# Antibody recognition of the ribonuclease VapC22

This site on the bacterial ribonuclease VapC22 posed a problem of mixed chemistry. Its helices and loops placed aliphatic and aromatic side chains among acidic ones, so an antibody had to cover nonpolar surface while compensating polar groups for the water they lost. Every structure and binding outcome described here was predicted by computation, and none was measured.

Target sequence: MKLLLDTHTLLWLVEGDAKLTERAADVVADSEAELFLSPASCWELGIKVGLGKIQLQEPLVDYLHDAVRLYELTVLPIGFAHVARVATLPHHHKDPFDRLLVAQALENGLTLLSGDKQLDAYGVARIW

Starting antibody variable domains: VH: EVQLVESGAEVKKPGSSVKVSCKASGDTFNKYAISWVRQAPGQGLEWMGGILPFSGIANYAQKFQGRVTITADESTSTAYMELSSLRSEDTAVYYCARPDDNFPSPILAAFELDVWGQGTTVTVSS VL: QSALTQPASVSGSLGQSVTISCTGSSSDRLSGKYVSWYQQHPGKAPNLMIYDDTRASGVSNRFSGSKSGNTASLTISGLQAEDEADYYCSSPAVENRIVFGGGTKLTVL

Predicted complex (target, then binder):
């Protein structure tokens, strides 16, 4: 299964936080799972670190490199097709990071691994 | 250079609890996760849980969820592991362990148990 | 069910090489991917030997780690009597932040 993480899921996975549901943990544990990370989530994390809303144990660049290595994440670049898809999405909410994740998921046939039920309005596959 | 010193051996009755302490030397107590690992006689190593003092986040092995509580006291550089509802199969040596101070990546370090306490023998018998 | 599988025992003659395997579970995609190795002599605490493919400080170059897919290997060359010990692998896993293999007893013949 091809899973696209949101920012919170990345943090919970890396920090070993028990907030992952049993269902989310089961799909991540599957040896056939492929975990994707969007630069949009990395950018959102950078903003939160810069505002002091999230504190990391190491510099952001090292945190991301170590997370990618440790959890075998595939960074999914943002392309023109993703950007074009965002322009056609219904306006269910205004969060630009969530809208870009939805676009990437729809274009690449990915399932969002996210606790945010509001994303269901876009018709994207989501597990939590 | 960092050293971990655990509390002394304990003999407990079934149904009681035990609380083992682990005091760290130096000034890096907050930086690195401390894990608790036990070993029953003639058996392998078993990770019980750990805590990162920096965040206060503790996590537990599924087997021990609900019976183990791990805490940290920054003011004394001491971690604690409390195991409740003791049974005879909980007879084991209980270790605390953490990375050494020179490990370059705190995230990767959380999985490297370089410095070990001397072990605390807990015997559960009637 | 253990997320990491090791052989129960291995043996080798003085001066030879042995390899100990550690394989992650198909039910846990993280197991066996970032593996550390520990040596434990009777009555002693474990000693970190290898993390991923790097020797811990002060560890002899007779010890080396490697991996392929979800299987890691510890190779001990030039076996000496003091290498006779129990060896444990460990890795991150999804269900437990750290898991250990069941251990491998190395006998030096």
């Amino acid at each position: 299964m091809k899973l696209l993480l949101d920012t919170h899921t990345l943090l919970w996975l890396v920090e070993g936080d028990a907030k992952l549901t049993e269902r989310a943990a089961d799909v991540v544990a599957d040896s056939e799972a492929e975990l994707f990370l969007s630069p949009a989530s990395c950018w959102e994390l950078g903003i939160k670190v810069g505002l002091g809303k999230i504190q990391l144990q190491e510099p952001l660049v090292d945190y991301l490199h170590d997370a990618v290595r440790l959890y075998e994440l595939t960074v999914l670049p943002i392309g023109f097709a993703h950007v074009a898809r965002v322009a056609t999405l219904p306006h269910h909410h205004k969060d630009p990071f969530d809208r870009l994740l939805v676009a990437q998921a729809l274009e690449n046939g990915l399932t969002l691994l996210s606790g945010d039920k509001q994303l269901d309005a876009y018709g994207v596959a989501r597990i939590w | 250079e960092v050293q971990l010193v655990e509390s002394g051996a304990e003999v407990k009755k079934p149904g009681s609890s035990v609380k083992v302490s682990c005091k760290a030397s130096g000034d890096t107590f907050n930086k690195y996760a401390i894990s608790w690992v036990r070993q029953a006689p003639g058996q392998g190593l078993e990770w019980m849980g750990g805590i990162l003092p920096f965040s206060g986040i503790a996590n537990y092995a599924q087997k021990f969820q609900g019976r183990v509580t791990i805490t940290a006291d920054e003011s004394t550089s001491t971690a604690y592991m409390e195991l409740s509802s003791l049974r005879s199969e909980d007879t084991a040596v209980y270790y605390c362990a953490r990375p050494d101070d020179n490990f370059p990546s705190p995230i990767l370090a959380a999985f490297e148990l370089d410095v070990w306490g001397q072990g605390t023998t807990v015997t559960v018998s009637s | 069910q253990s997320a990491l599988t090791q052989p129960a025992s291995v043996s080798g003659s003085l001066g030879q090489s042995v390899t100990i395997s550690c394989t992650g579970s198909s039910s846990d995609r993280l197991s066996g991917k970032y593996v550390s190795w520990y040596q434990q002599h009777p009555g002693k605490a474990p000693n970190l030997m290898i993390y991923d493919d790097t020797r811990a400080s002060g560890v002899s170059n007779r010890f080396s780690g490697s991996k392929s897919g979800n299987t890691a290997s510890l190779t001990i060359s030039g076996l000496q009597a003091e290498d006779e010990a129990d060896y444990y692998c460990s890795s991150p896993a999804v269900e437990n932040r750290i898991v250990f293999g069941g251990g491998t007893k190395l006998t030096v013949l």

Residues were numbered sequentially along each chain, without an antibody numbering scheme. Each candidate was built on and compared with the incumbent, the best design up to that point.

## Light-chain Leu30Ala

Light-chain Leu30Ala, in CDR-L1, ranked far better than the starting design and became the incumbent. Leucine had rested against target Tyr71, whereas alanine made no steady contact. Elsewhere, heavy-chain Asn59 gained a hydrogen bond to the backbone of target Gly16, and light-chain Arg29 traded one target backbone partner, Glu72, for Val28. The benefit may have come from this resettling, since the local loss did not explain it.

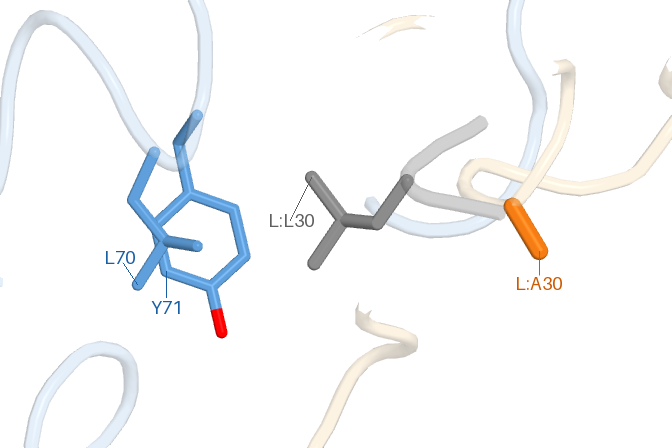
Light-chain Leu30Ala near target Leu70 and Tyr71, with the old side chain gray, the new one orange and target residues blue. The close-ups each come from a single predicted structure, whose polar contacts are dashed; the text counts only contacts that most of the models share.

## Light-chain Glu95Met

The calculation favored light-chain Glu95Met, in CDR-L3, and it was carried forward. Glutamate had only grazed the target, while methionine lay against target Gly16, Asp17, Leu20 and Ala25. A flexible, uncharged side chain probably suited this partly nonpolar patch better than a carboxylate, which is costly to desolvate.

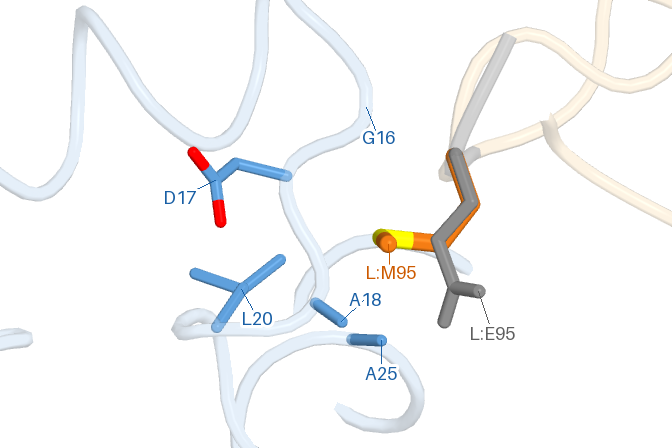
Light-chain Glu95Met with target Gly16, Asp17, Leu20 and Ala25.

## Heavy-chain Leu52Ile

Heavy-chain Leu52Ile, in CDR-H2, ranked level with the incumbent and was not kept. Leucine's packing against target Gln57 gave way to glancing contacts with target Glu15 and Gln57, suggesting that a close fit here mattered little.

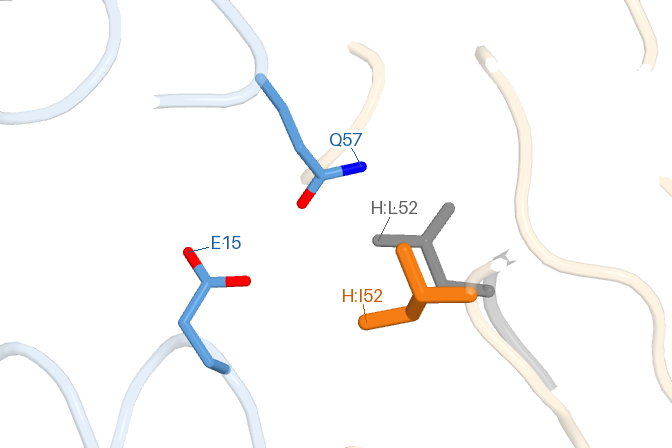
Heavy-chain Leu52Ile with target Glu15 and Gln57.

## Heavy-chain Phe54Ser, Ser105Asn and Ile107Tyr

A candidate combining heavy-chain Phe54Ser in CDR-H2 with Ser105Asn and Ile107Tyr in CDR-H3 ranked lower and was dropped. Serine lost the phenylalanine's contact with target Gln57, while asparagine preserved the hydrogen bond to target Asp66. Tyrosine exchanged target Tyr63 for Leu70 and hydrogen-bonded to the backbone of target Val14. Three other heavy-chain contacts in and beside CDR-H2 disappeared, but no single mutation could be blamed.

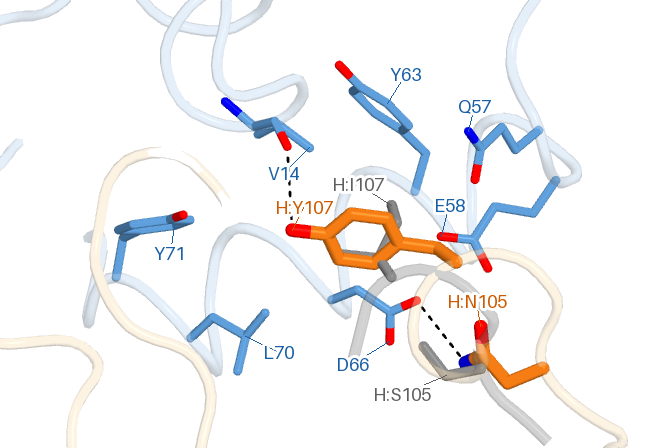
Heavy-chain Ile107Tyr and Ser105Asn with target Val14, Glu58, Tyr63, Asp66 and Leu70.

## Heavy-chain Phe54Asn

Heavy-chain Phe54Asn gave a poorer predicted binder, so the incumbent stood. Asparagine did not maintain the ring's packing against target Gln57, and heavy-chain Leu52 lost the same partner. As with serine, a small polar group apparently could not cover this loop.

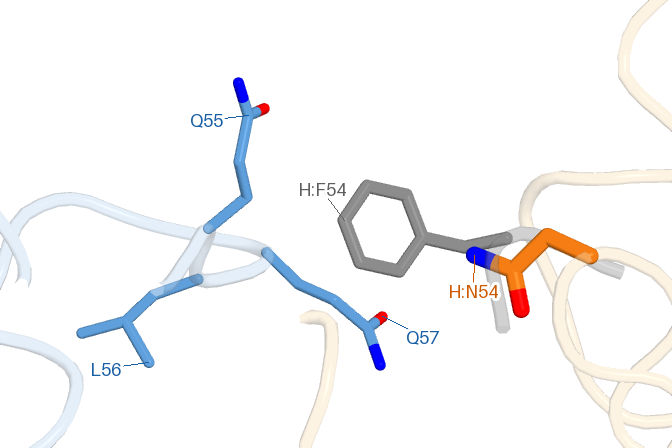
Heavy-chain Phe54Asn with target Gln55, Leu56 and Gln57.

## Heavy-chain Phe54Leu and Pro104Thr, light-chain Ala30Leu

Together, heavy-chain Phe54Leu and Pro104Thr and light-chain Ala30Leu ranked higher, and all three entered the incumbent. Heavy-chain Leu54 retained the contact with target Gln57, and the CDR-H3 threonine brushed target Glu58, where proline had lacked a steady partner. The restored light-chain Leu30 packed against target Leu70 and Tyr71. New hydrogen bonds joined heavy-chain Lys31 to target Gln57, and light-chain Ser27 and Tyr34 to target Ser31 and Arg69, respectively.

The credit could not be divided. Still, leucine's return suggested that the large earlier benefit of removing it had depended on its surroundings.

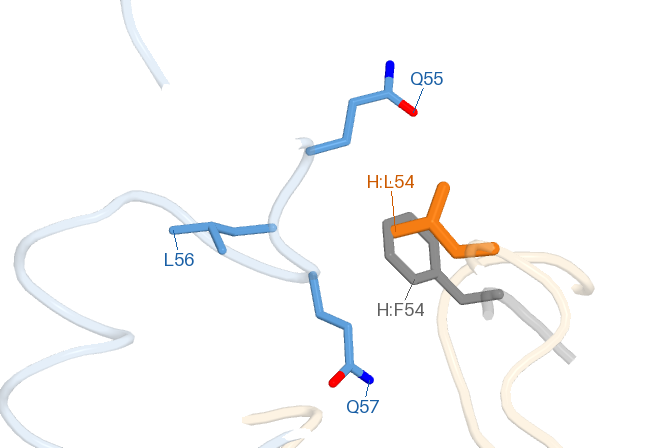
Heavy-chain Phe54Leu with target Gln55, Leu56 and Gln57.

## Heavy-chain Pro106Leu

Heavy-chain Pro106Leu, in CDR-H3, was neither favored nor disfavored, and proline stayed. Both residues packed against target Gln57 and Glu58. Leucine, which has the amide hydrogen that proline lacks, added a backbone hydrogen bond to that glutamate. Losses elsewhere, including the contact of heavy-chain Leu54 with target Gln57, may have offset it.

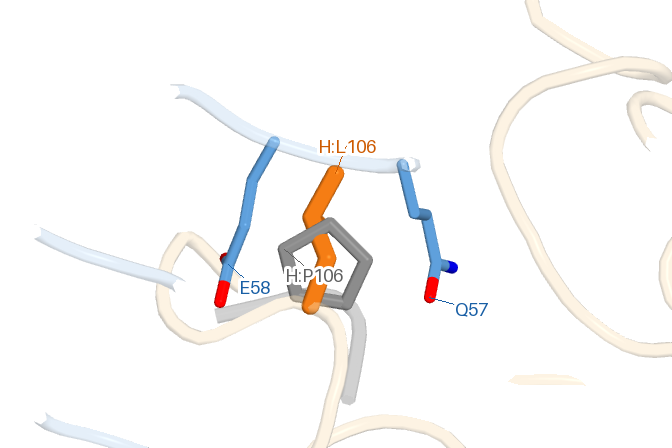
Heavy-chain Pro106Leu with target Gln57 and Glu58.

## Heavy-chain Ile107Lys

With heavy-chain Ile107Lys the candidate ranked about the same and was set aside. Isoleucine had touched target Val14, Tyr63 and Asp66, whereas lysine lay against the like charge of target Arg69. Heavy-chain Ser105 and Pro106 also lost their partners. Although new contacts formed elsewhere, the interface did not readily explain this tolerance.

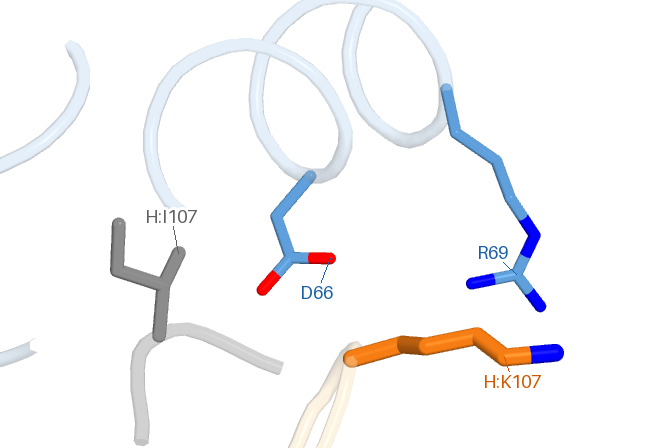
Heavy-chain Ile107Lys with target Asp66 and Arg69, the old binder superimposed on the new pose.

## Light-chain Ala93Arg

Light-chain Ala93Arg, in CDR-L3, left the ranking essentially unchanged and was not adopted. Both side chains merely skimmed target Tyr71, so the added charge apparently found no partner.

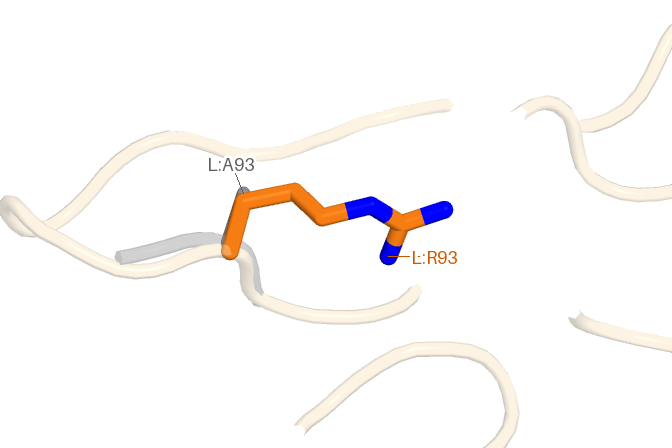
A close view of light-chain Ala93Arg.

## Heavy-chain Pro106Gln

Heavy-chain Pro106Gln ranked alongside the incumbent without replacing it. Glutamine kept proline's packing against target Gln57 and Glu58 and made the same backbone hydrogen bond as leucine had. Meanwhile, heavy-chain Lys31 lost its bond to target Gln57.

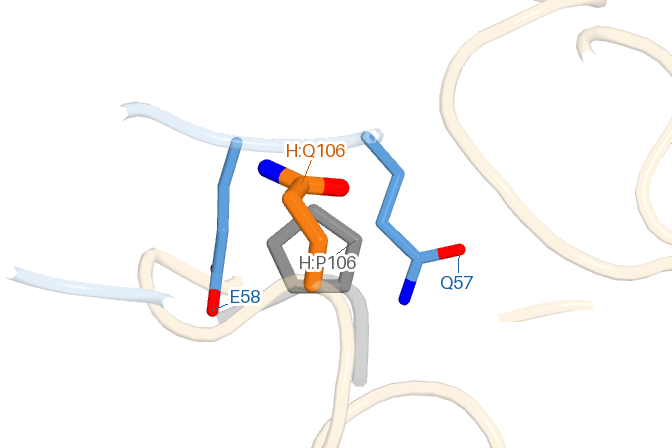
Heavy-chain Pro106Gln with target Gln57 and Glu58.

## Heavy-chain Pro106Tyr

A comparable predicted binder resulted from heavy-chain Pro106Tyr, and proline again remained. Tyrosine also contacted target Gln57 and Glu58 and bonded to the latter through its backbone. With such different residues performing alike, side-chain identity seemed to matter little here.

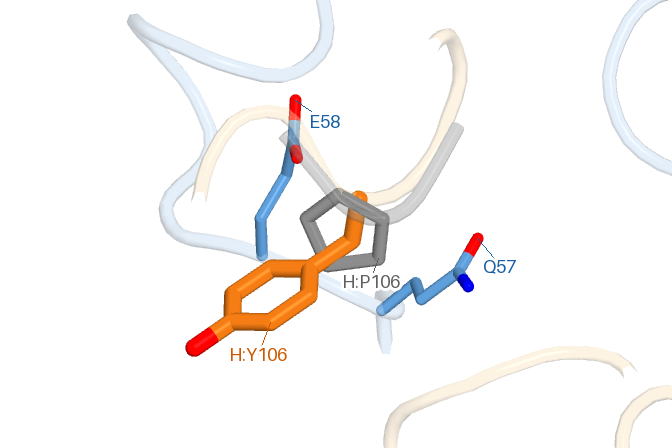
Heavy-chain Pro106Tyr with target Gln57 and Glu58.

## Heavy-chain Leu54Phe

The reversion heavy-chain Leu54Phe ranked about equally, so leucine was retained. The ring reached target Gln55 and Leu56 as well as Gln57, without net benefit. Either hydrophobic residue thus appeared sufficient, and the earlier three-mutation gain probably owed more to one or both of its other changes.

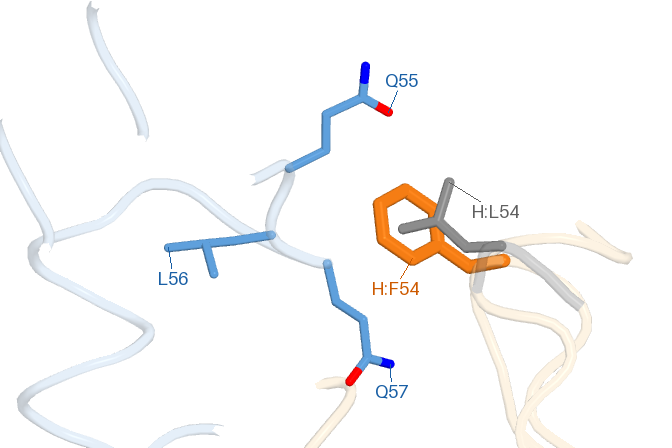
Heavy-chain Leu54Phe with target Gln55, Leu56 and Gln57.

## Light-chain Arg29Tyr

Light-chain Arg29Tyr, in CDR-L1, was strongly disfavored by the calculation and was discarded. Arginine had hydrogen-bonded to the backbone of target Val28, Asp30 and Ala33 and formed a salt bridge with target Glu72. It had also packed against target Ala29, Leu35 and Tyr71, pairing its own backbone with that alanine's.

Tyrosine held no steady contact, and light-chain Ser26 and Ser27 lost their bonds to target Ser31. A neutral phenol presumably could not replace a charged guanidinium group that donates hydrogen bonds in several directions.

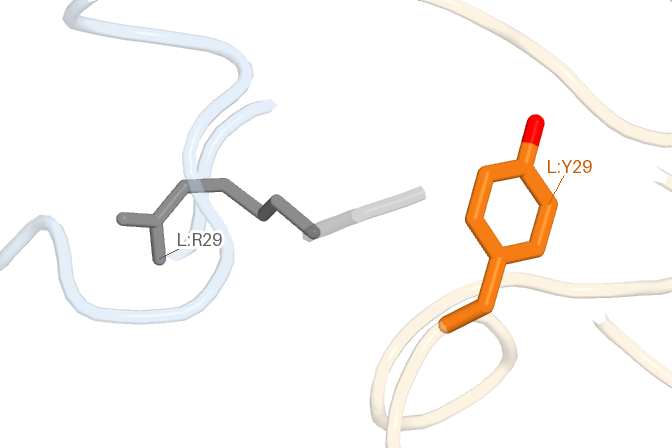
Light-chain Arg29Tyr, with the old binder superimposed on the new pose.

## Heavy-chain Ile107Gln, light-chain Arg29His and Met95Trp

The candidate bearing heavy-chain Ile107Gln with light-chain Arg29His and Met95Trp ranked far worse and was rejected. All three former residues had packed against the target, but the new antibody could not be placed reliably, leaving its contacts unknown. Loss of the arginine network was a plausible cause, although the other mutations may have contributed.

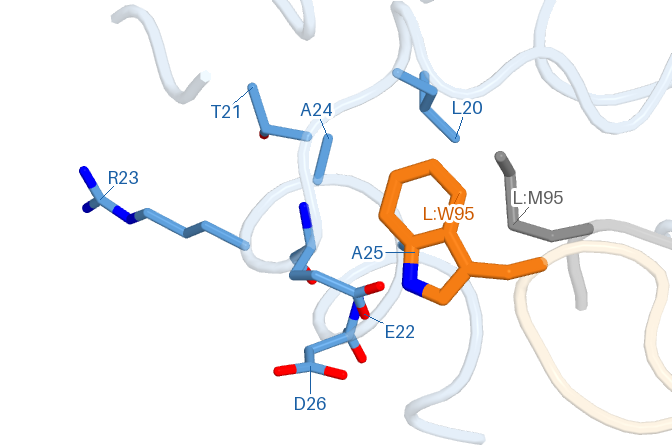
Light-chain Met95Trp near target Leu20 through Asp26, the variant superimposed on the earlier design's pose.

## Heavy-chain Ile57Thr, light-chain Met95Ile and Asn96Pro

Heavy-chain Ile57Thr with light-chain Met95Ile and Asn96Pro ranked lower, leaving the incumbent in place. In CDR-H2, threonine preserved the contact with target Asp17. In CDR-L3, isoleucine packed against target Ala25 in place of methionine's Gly16, Asp17 and Leu20. Proline, which cannot donate hydrogen bonds, lost asparagine's bonds to the backbone of target Val14 and Glu15. These losses pointed toward CDR-L3, though neither mutation there was tested alone.

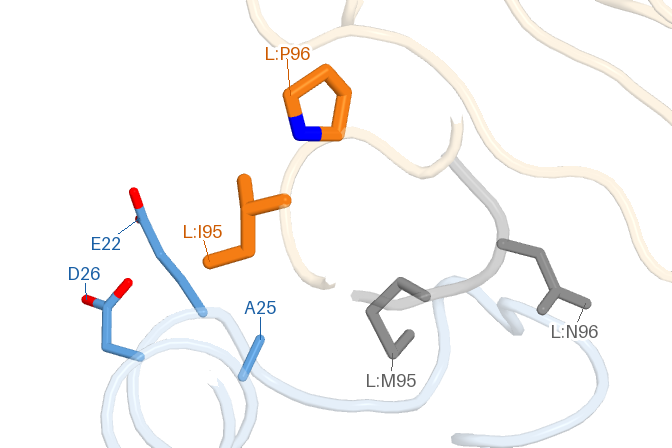
Light-chain Met95Ile and Asn96Pro with target Glu22, Ala25 and Asp26, the old binder superimposed on the new pose.

## The resulting design and the site's preferences

The best design carried heavy-chain Phe54Leu and Pro104Thr and light-chain Glu95Met, with light-chain Leu30 restored. It ranked far better than the start, and its interface was predicted with confidence.

Final sequences: VH: EVQLVESGAEVKKPGSSVKVSCKASGDTFNKYAISWVRQAPGQGLEWMGGILPLSGIANYAQKFQGRVTITADESTSTAYMELSSLRSEDTAVYYCARPDDNFTSPILAAFELDVWGQGTTVTVSS VL: QSALTQPASVSGSLGQSVTISCTGSSSDRLSGKYVSWYQQHPGKAPNLMIYDDTRASGVSNRFSGSKSGNTASLTISGLQAEDEADYYCSSPAVMNRIVFGGGTKLTVL

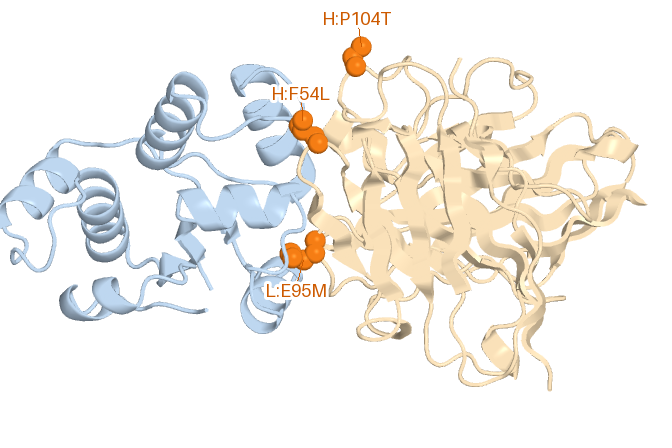
The whole final complex, with the target pale blue, the binder pale orange and side chains that differ from the start as orange spheres.

In the light chain, the predictions favored arginine at 29, bonding to the target backbone and Glu72, and a flexible nonpolar methionine at 95, against target Gly16, Asp17 and Leu20. Less certainly, they favored a hydrogen-bond donor at light-chain 96. In the heavy chain, they favored leucine or phenylalanine at 54, over target Gln57. CDR-H3 covered the target helix around Asp66 and Leu70, yet tolerated the single mutations tried at 106 and 107.

The choices to avoid, by these predictions, were small polar residues at heavy-chain 54, glutamate at light-chain 95 and, above all, an aromatic replacement for light-chain Arg29.